# Reading a nanobody interface with a bacterial ferredoxin

The target is a protein from the Terrabacteria group, classed among the ferredoxin subunits of nitrite reductase and ring-hydroxylating dioxygenase.

Target sequence: MAVRICAVEDIKPGKAIRVKIGETAIAIVRTKAGDVKALDDKCSHGEISLSEGFVDNETIECWAHGAKFSLTTGEALTLPAFESVAVYEVIIDNGDIFLEIDAE

The binder is a 120-residue nanobody (VHH), starting from this sequence: EVQLVESGGGVVQPGRSLRLSCAASGFILSKYSMHWVRQAPGKGLEWIGWIDTGLRTVYNPSLKSLVTISRDDSTNTLYLQMNSLRAEDTAIYYCARQDNKGGYLIIGYWGKGTLVTVSS

The target's site lies mostly on strands: Met1 to Cys6, Ala16 to Ile21, Asp96 and Phe98. Loop residues Gly22 and Ala103 complete it. Every structure and binding outcome described here is computed rather than measured.

The starting binder meets this site in two places. Its framework residues Leu45 and Trp47, with Trp50 and Val58 of the CDR2 loop, cover the target's first four residues and Phe98. Its CDR3 loop runs alongside target Arg18 to Gly22, making backbone-to-backbone hydrogen bonds.

All changes are in the binder, and each variant is made from the best design so far, initially the starting design. Numbering runs sequentially along each chain, not by an antibody scheme.

## W50N

True or false: the W50N variant and the starting design are expected to bind about equally?

Prediction: False; the variant binds worse and is set aside. Binder Trp50 lies against target Arg4, and with asparagine the complex cannot be placed confidently. A broad aromatic ring probably supports arginine's flat, charged end better than a small amide can.

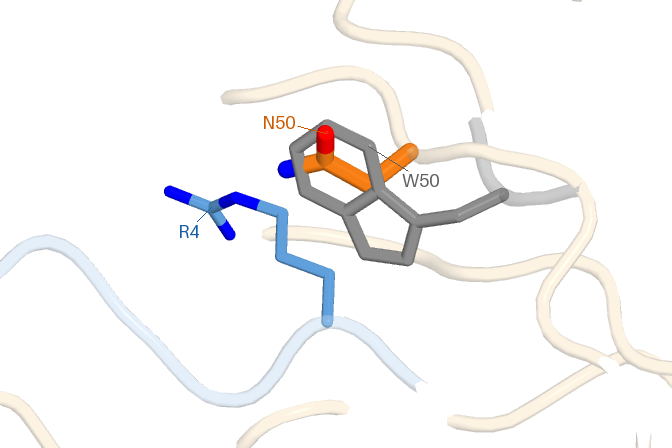
W50N beside target Arg4, with the old side chain in gray, the new one in orange and the target's residues in blue. Throughout, dashed lines are the polar contacts of just the one model drawn; the text goes by what most predictions agree on, which may be fewer bonds.

## V58A

Does V58A do anything to predicted binding?

Prediction: Yes, it weakens it, so valine stays. Binder Val58 rests on target Phe98, while the alanine variant has no reliable binding arrangement. Removing two methyl groups likely leaves the side chain too short to cover the ring.

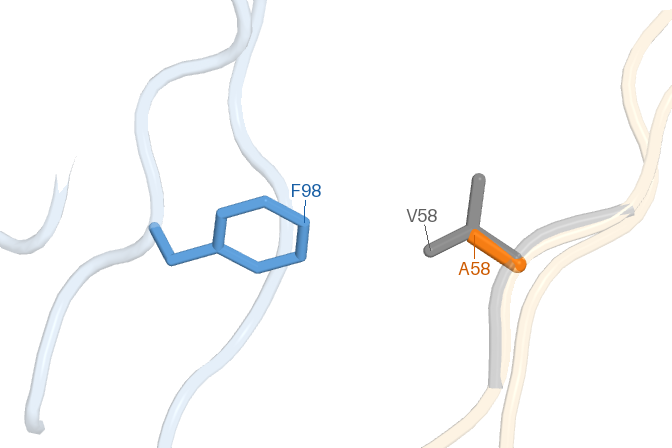
V58A near target Phe98, with the variant laid onto the earlier design's pose.

## I107Q

Can I107Q be expected to help the binder engage the target?

Prediction: No, it is detrimental and is dropped. In CDR3, Ile107 touches target Ile21 and makes backbone hydrogen bonds with target Lys20 and Gly22. With glutamine, the binder's placement is uncertain. Glutamine could offer the same backbone bonds, so the likelier problem is a polar amide against a hydrophobic neighbour.

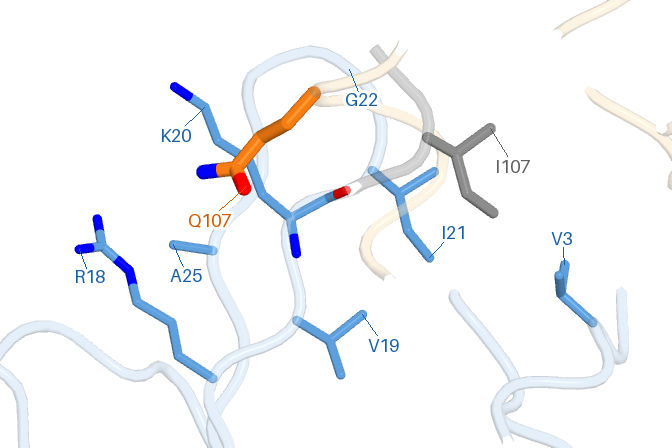
I107Q overlaid on the earlier pose, near target Val3 and Arg18 to Gly22.

## G103Y

Could G103Y cost the binder some of its predicted grip?

Prediction: No, the grip stays about as before. Gly103 in CDR3 makes a backbone hydrogen bond with target Arg18, and tyrosine keeps it without adding packing of its own. Elsewhere, binder Trp47 loses contact with target Met1. The ring seems merely tolerated, and the change is not carried forward.

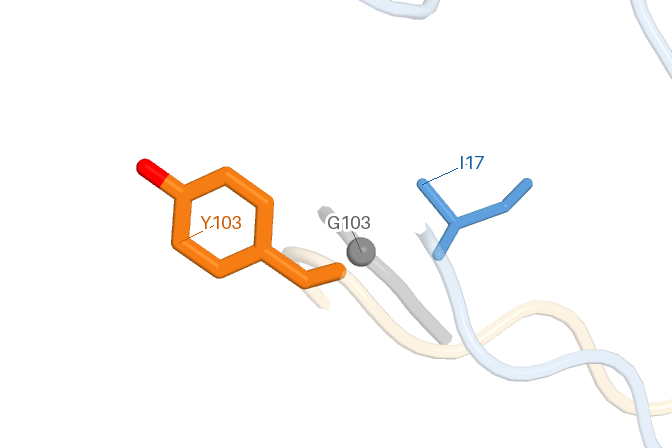
G103Y beside target Ile17.

## I107P

Would you expect I107P to make this a better or a worse binder?

Prediction: A worse binder, so isoleucine remains. Ile107's backbone bonds to target Lys20 and Gly22 give way to an uncertain complex. Proline has no backbone amide hydrogen to donate and restricts the chain's shape, either of which could disturb that pairing.

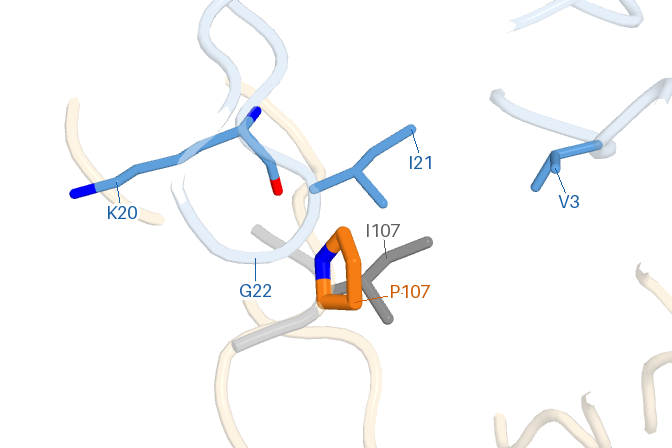
I107P overlaid on the earlier pose, with target Val3, Lys20, Ile21 and Gly22.

## H35W

How would you classify the effect of H35W on computed affinity: enhancing, neutral or detrimental?

Prediction: Detrimental, and histidine is kept. His35 in CDR1 only grazes target Val3 and Arg4, and the tryptophan variant finds no convincing fit. A light contact need not mean spare room: the larger ring may crowd the interface or the binder's own side chains.

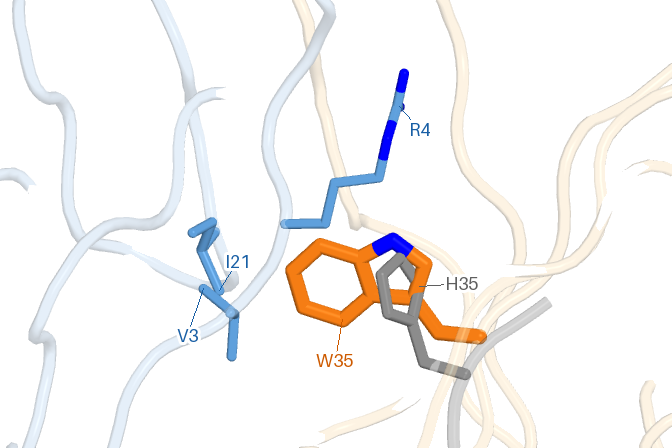
H35W near target Val3, Arg4 and Ile21.

## Q98L

True or false: Q98L leaves predicted binding about level with the best design so far?

Prediction: False; the variant binds worse and is discarded. Binder Gln98, in CDR3, just brushes target Ile5, and leucine leaves the docking in doubt. So faint a contact does not explain the loss, though the polar amide may matter locally.

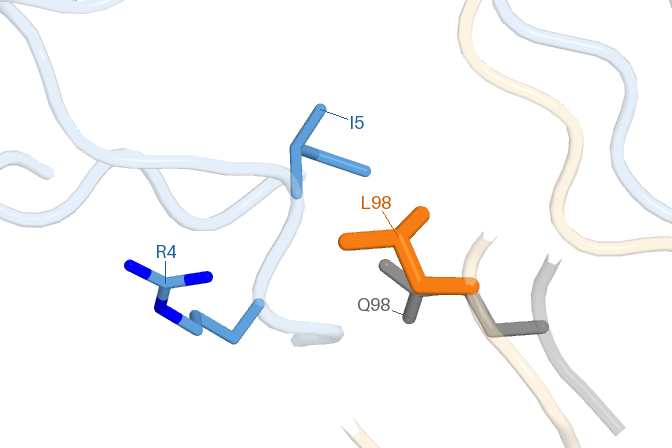
Q98L beside target Arg4 and Ile5.

## I106Q

Does I106Q alter modelled binding at all?

Prediction: Not really; it is neutral and is not adopted. Both isoleucine and glutamine at this CDR3 position lie against target Lys20, and in the variant binder Tyr104 also reaches that lysine. The position apparently does not require a hydrophobic side chain.

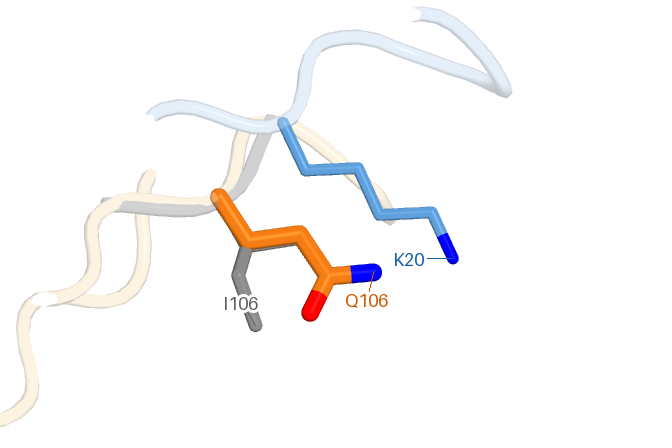
I106Q beside target Lys20.

## I107W

Can I107W be regarded as beneficial for predicted engagement of the target?

Prediction: No, it is detrimental, and Ile107 stays. Isoleucine sits against target Ile21, whereas tryptophan yields no trustworthy complex. Being hydrophobic is apparently not enough here, and the double ring may be too bulky.

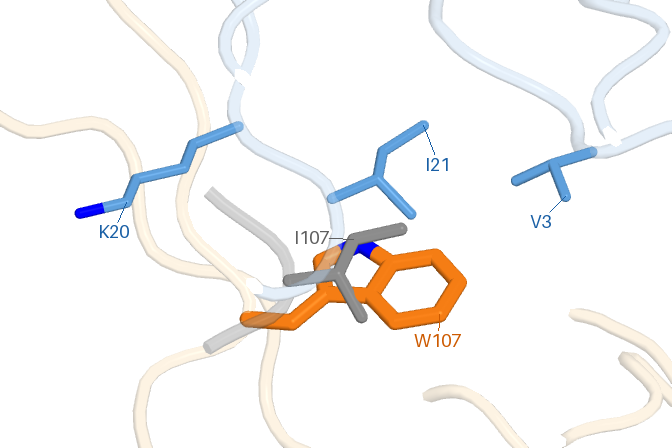
I107W among target Val3, Lys20 and Ile21.

## G103W

Could G103W loosen the binder's modelled hold on the target?

Prediction: Yes, the hold loosens, and the change is dropped. Binder Gly103 pairs with the backbone of target Arg18, but with tryptophan no contacts can be assigned reliably. Since tyrosine is tolerated, glycine itself is not essential; tryptophan's wider ring may simply be harder to accommodate.

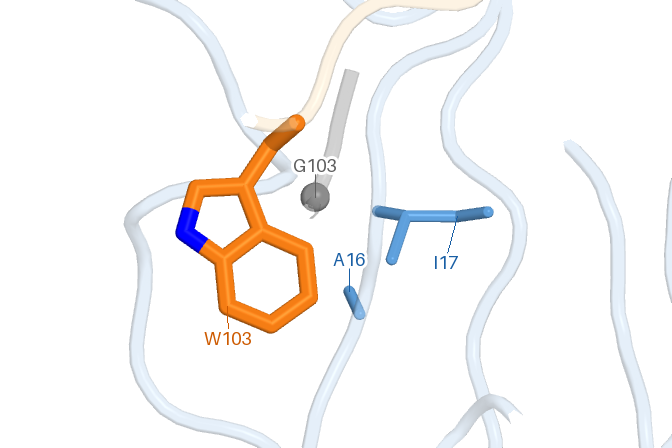
G103W near target Ala16 and Ile17.

## W50E

Do you expect W50E to give a better or a worse binder?

Prediction: A worse binder, so tryptophan stays. Glutamate might seem a natural partner for target Arg4, on which binder Trp50 rests, yet the variant settles into no clear position. An opposite charge apparently cannot replace the ring's broad surface.

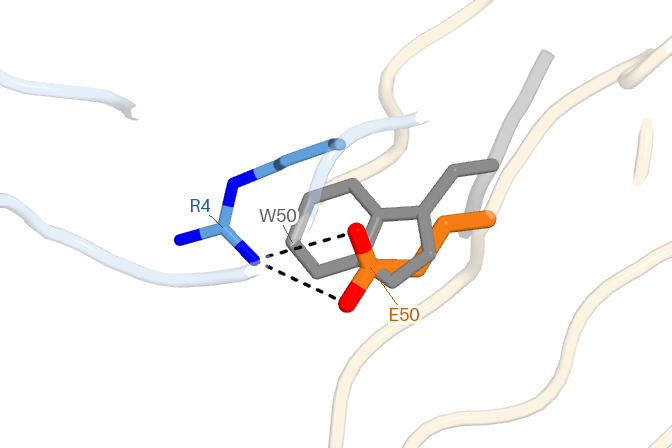
W50E beside target Arg4.

## L105W

Is the effect of L105W on predicted affinity enhancing, neutral or detrimental?

Prediction: Detrimental, and the variant is set aside. Leu105 in CDR3 nestles against target Ile5 and Val19 while its backbone bonds to target Arg18 and Lys20. With tryptophan, the arrangement becomes uncertain. The ring probably overfills this hydrophobic patch, which could also strain the backbone pairing.

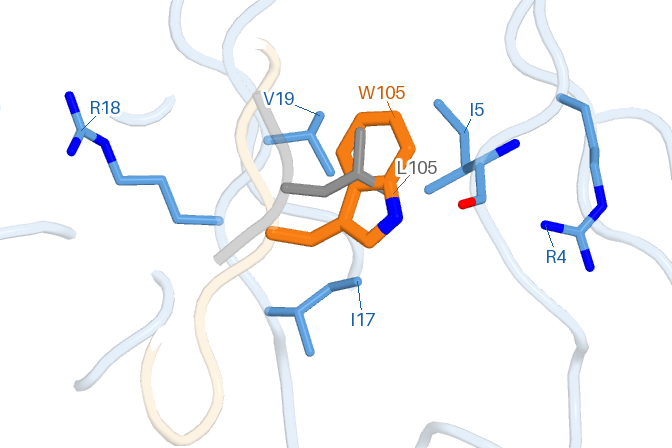
L105W among target Arg4, Ile5, Ile17, Arg18 and Val19.

## V58Q

True or false: the V58Q variant is expected to bind about as well as the best design so far?

Prediction: False; it binds worse and is not kept. Binder Val58 contacts target Phe98, while glutamine gives no dependable placement. Together with the alanine result, this suggests that the ring needs a compact, nonpolar partner large enough to reach it.

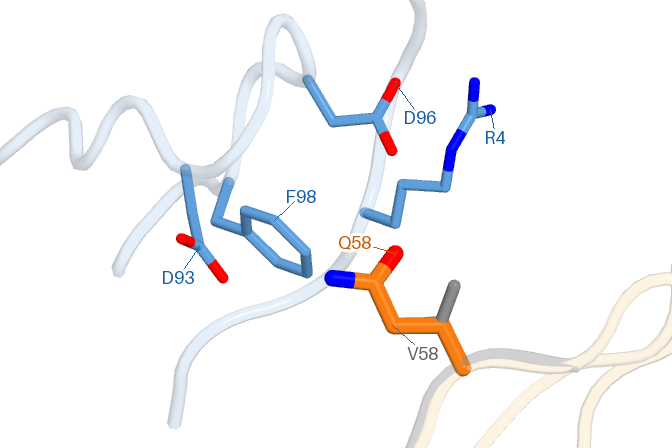
V58Q overlaid on the earlier pose, with target Arg4, Asp93, Asp96 and Phe98.

## I107L

Does I107L make any difference to computed binding?

Prediction: Yes, it weakens it, and isoleucine is retained. Leucine matches isoleucine in size, yet the fit against target Ile21 is no longer modelled with confidence. Shape may be the reason: isoleucine branches next to the backbone and favors an extended strand, and glutamine, proline, tryptophan and leucine all lack that branch.

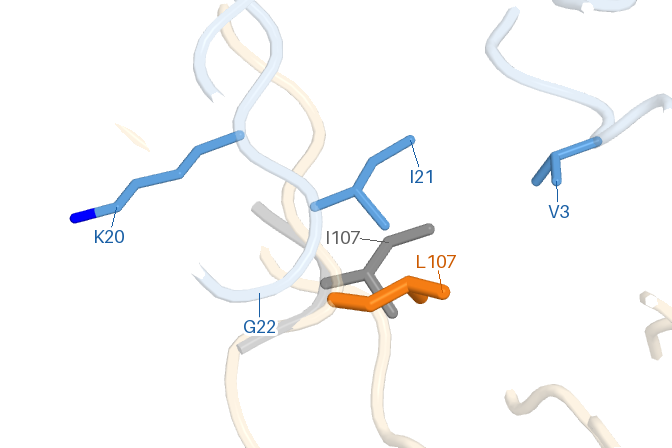
I107L overlaid on the earlier pose, with target Val3, Lys20, Ile21 and Gly22.

## W50Q

Can W50Q be counted as a benefit to predicted binding?

Prediction: No, it is detrimental and is discarded. Binder Trp50 covers target Arg4, whereas glutamine leaves the interface unresolved. Asparagine, glutamate and glutamine all fall short, which points to a need for the large aromatic face.

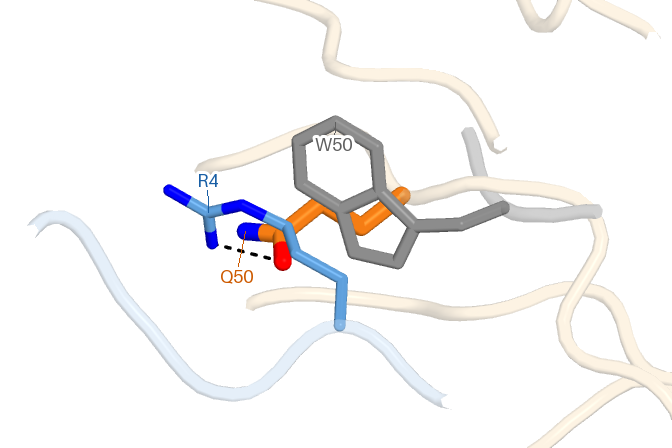
W50Q beside target Arg4.

## I106E

Could I106E cost the binder some of its predicted grip?

Prediction: No, the grip tightens greatly, and this variant becomes the best design so far. Binder Glu106 lies against target Lys20, just as isoleucine does. Because glutamine, similar in shape but uncharged, makes little difference, attraction between the acid and the lysine is the likely cause, although no salt bridge is modelled.

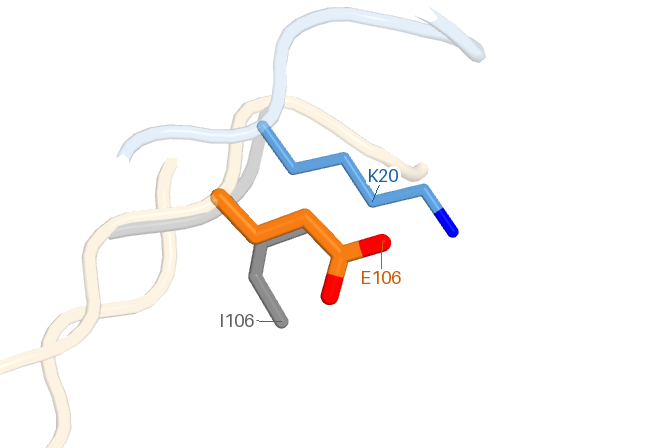
I106E beside target Lys20.

## E106R

Would you predict that E106R turns this into a better or a worse binder?

Prediction: A far worse binder, so Glu106 is carried forward. Glutamate contacts target Lys20, while the arginine variant has no credible docking. A positive side chain is probably repelled by target Lys20 and nearby Arg18. The predicted order at this position now runs from negative through uncharged to positive, best to worst.

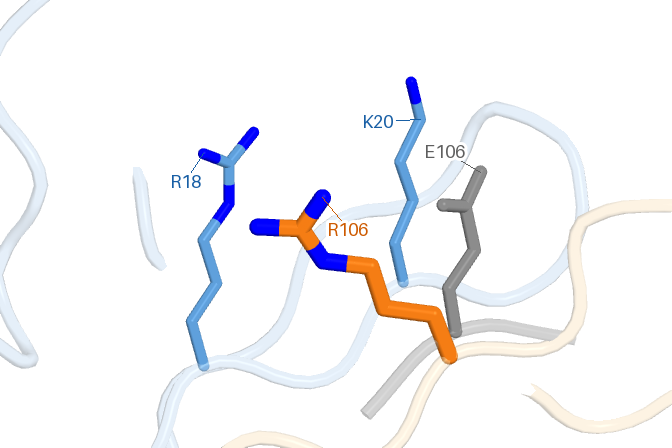
E106R overlaid on the earlier pose, with target Arg18 and Lys20.

## L105I

How would you classify L105I for modelled affinity: enhancing, neutral or detrimental?

Prediction: Enhancing, and it joins I106E in the best design so far. Binder Ile105 keeps leucine's contacts with target Ile5 and Val19 and its backbone bonds to Arg18 and Lys20, and also reaches target Cys6 and Ile17. Elsewhere, binder Gln98 gains a hydrogen bond to the backbone of target Ile5. Moving the branch seems to improve the fit without tryptophan's bulk.

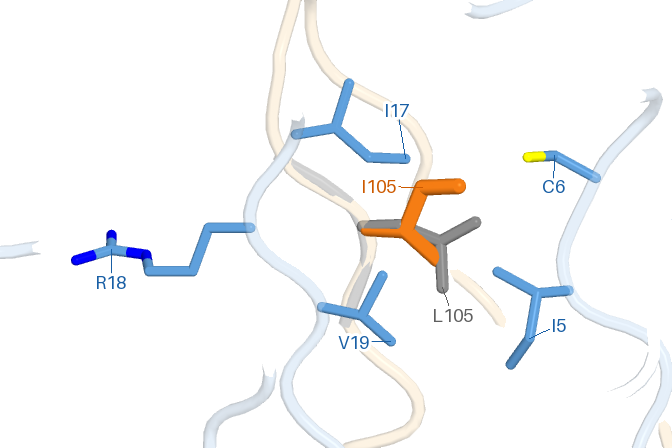
L105I among target Ile5, Cys6, Ile17, Arg18 and Val19.

## G103D

True or false: the G103D variant and the best design so far are expected to bind about equally?

Prediction: False; the variant binds better and is kept. Binder Asp103 preserves glycine's backbone bond to target Arg18 and adds packing against target Ile17. A short side chain may settle here more readily than tyrosine or tryptophan. Its negative charge may also suit this basic strand, though no variant separates charge from shape.

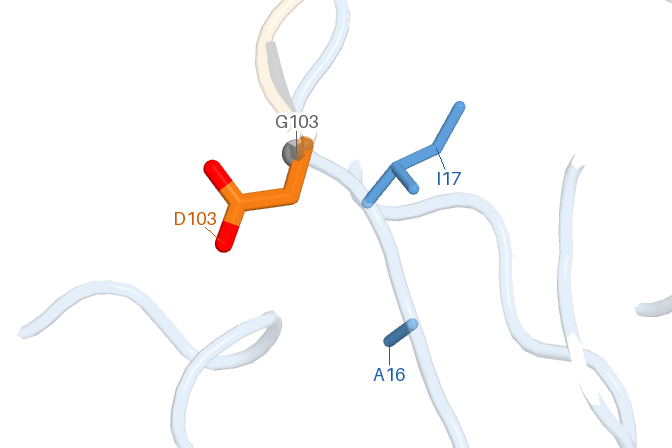
G103D beside target Ala16 and Ile17.

## The resulting design

The best design overall carries G103D, L105I and I106E, and is predicted to bind far better than the start.

Final sequence: EVQLVESGGGVVQPGRSLRLSCAASGFILSKYSMHWVRQAPGKGLEWIGWIDTGLRTVYNPSLKSLVTISRDDSTNTLYLQMNSLRAEDTAIYYCARQDNKGDYIEIGYWGKGTLVTVSS

Its interface is modelled with confidence. Binder Ile105 here sits against target Cys6, Ile17 and Val19, and binder Tyr104 against Arg18 and Lys20. Binder Arg56 forms a salt bridge with target Asp96, but also lies near the like charge of target Arg4.

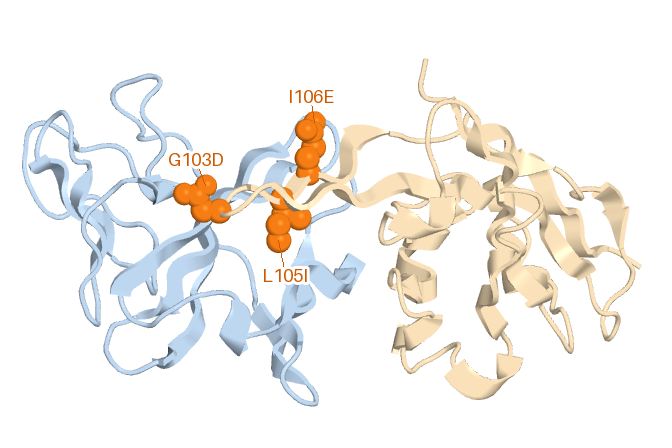
The whole final complex, with the target in pale blue, the binder in pale orange and the side chains that differ from the start as orange spheres.

## What this target wants from a binder

The predictions favor a CDR3 whose backbone pairs with target Arg18, Lys20 and Gly22 through binder positions 103, 105 and 107. Along that stretch, they favor isoleucine at 105 and 107 against the target's hydrophobic side chains, a small aspartate at 103 and, above all, glutamate at 106 beside target Lys20.

On the other patch, they favor the binder's aromatic Trp50 against target Arg4 and its compact Val58 against target Phe98, with binder His35 and Gln98 left in place. Binder Leu45 and Trp47 also contribute contacts, though no variant tests them.

The predictions argue against positive charge at binder position 106, tryptophan at 35, 103, 105 or 107, smaller polar residues at 50, and a shorter or polar side chain at 58. At 107, even leucine is expected to weaken binding, so shape deserves as much attention as hydrophobicity.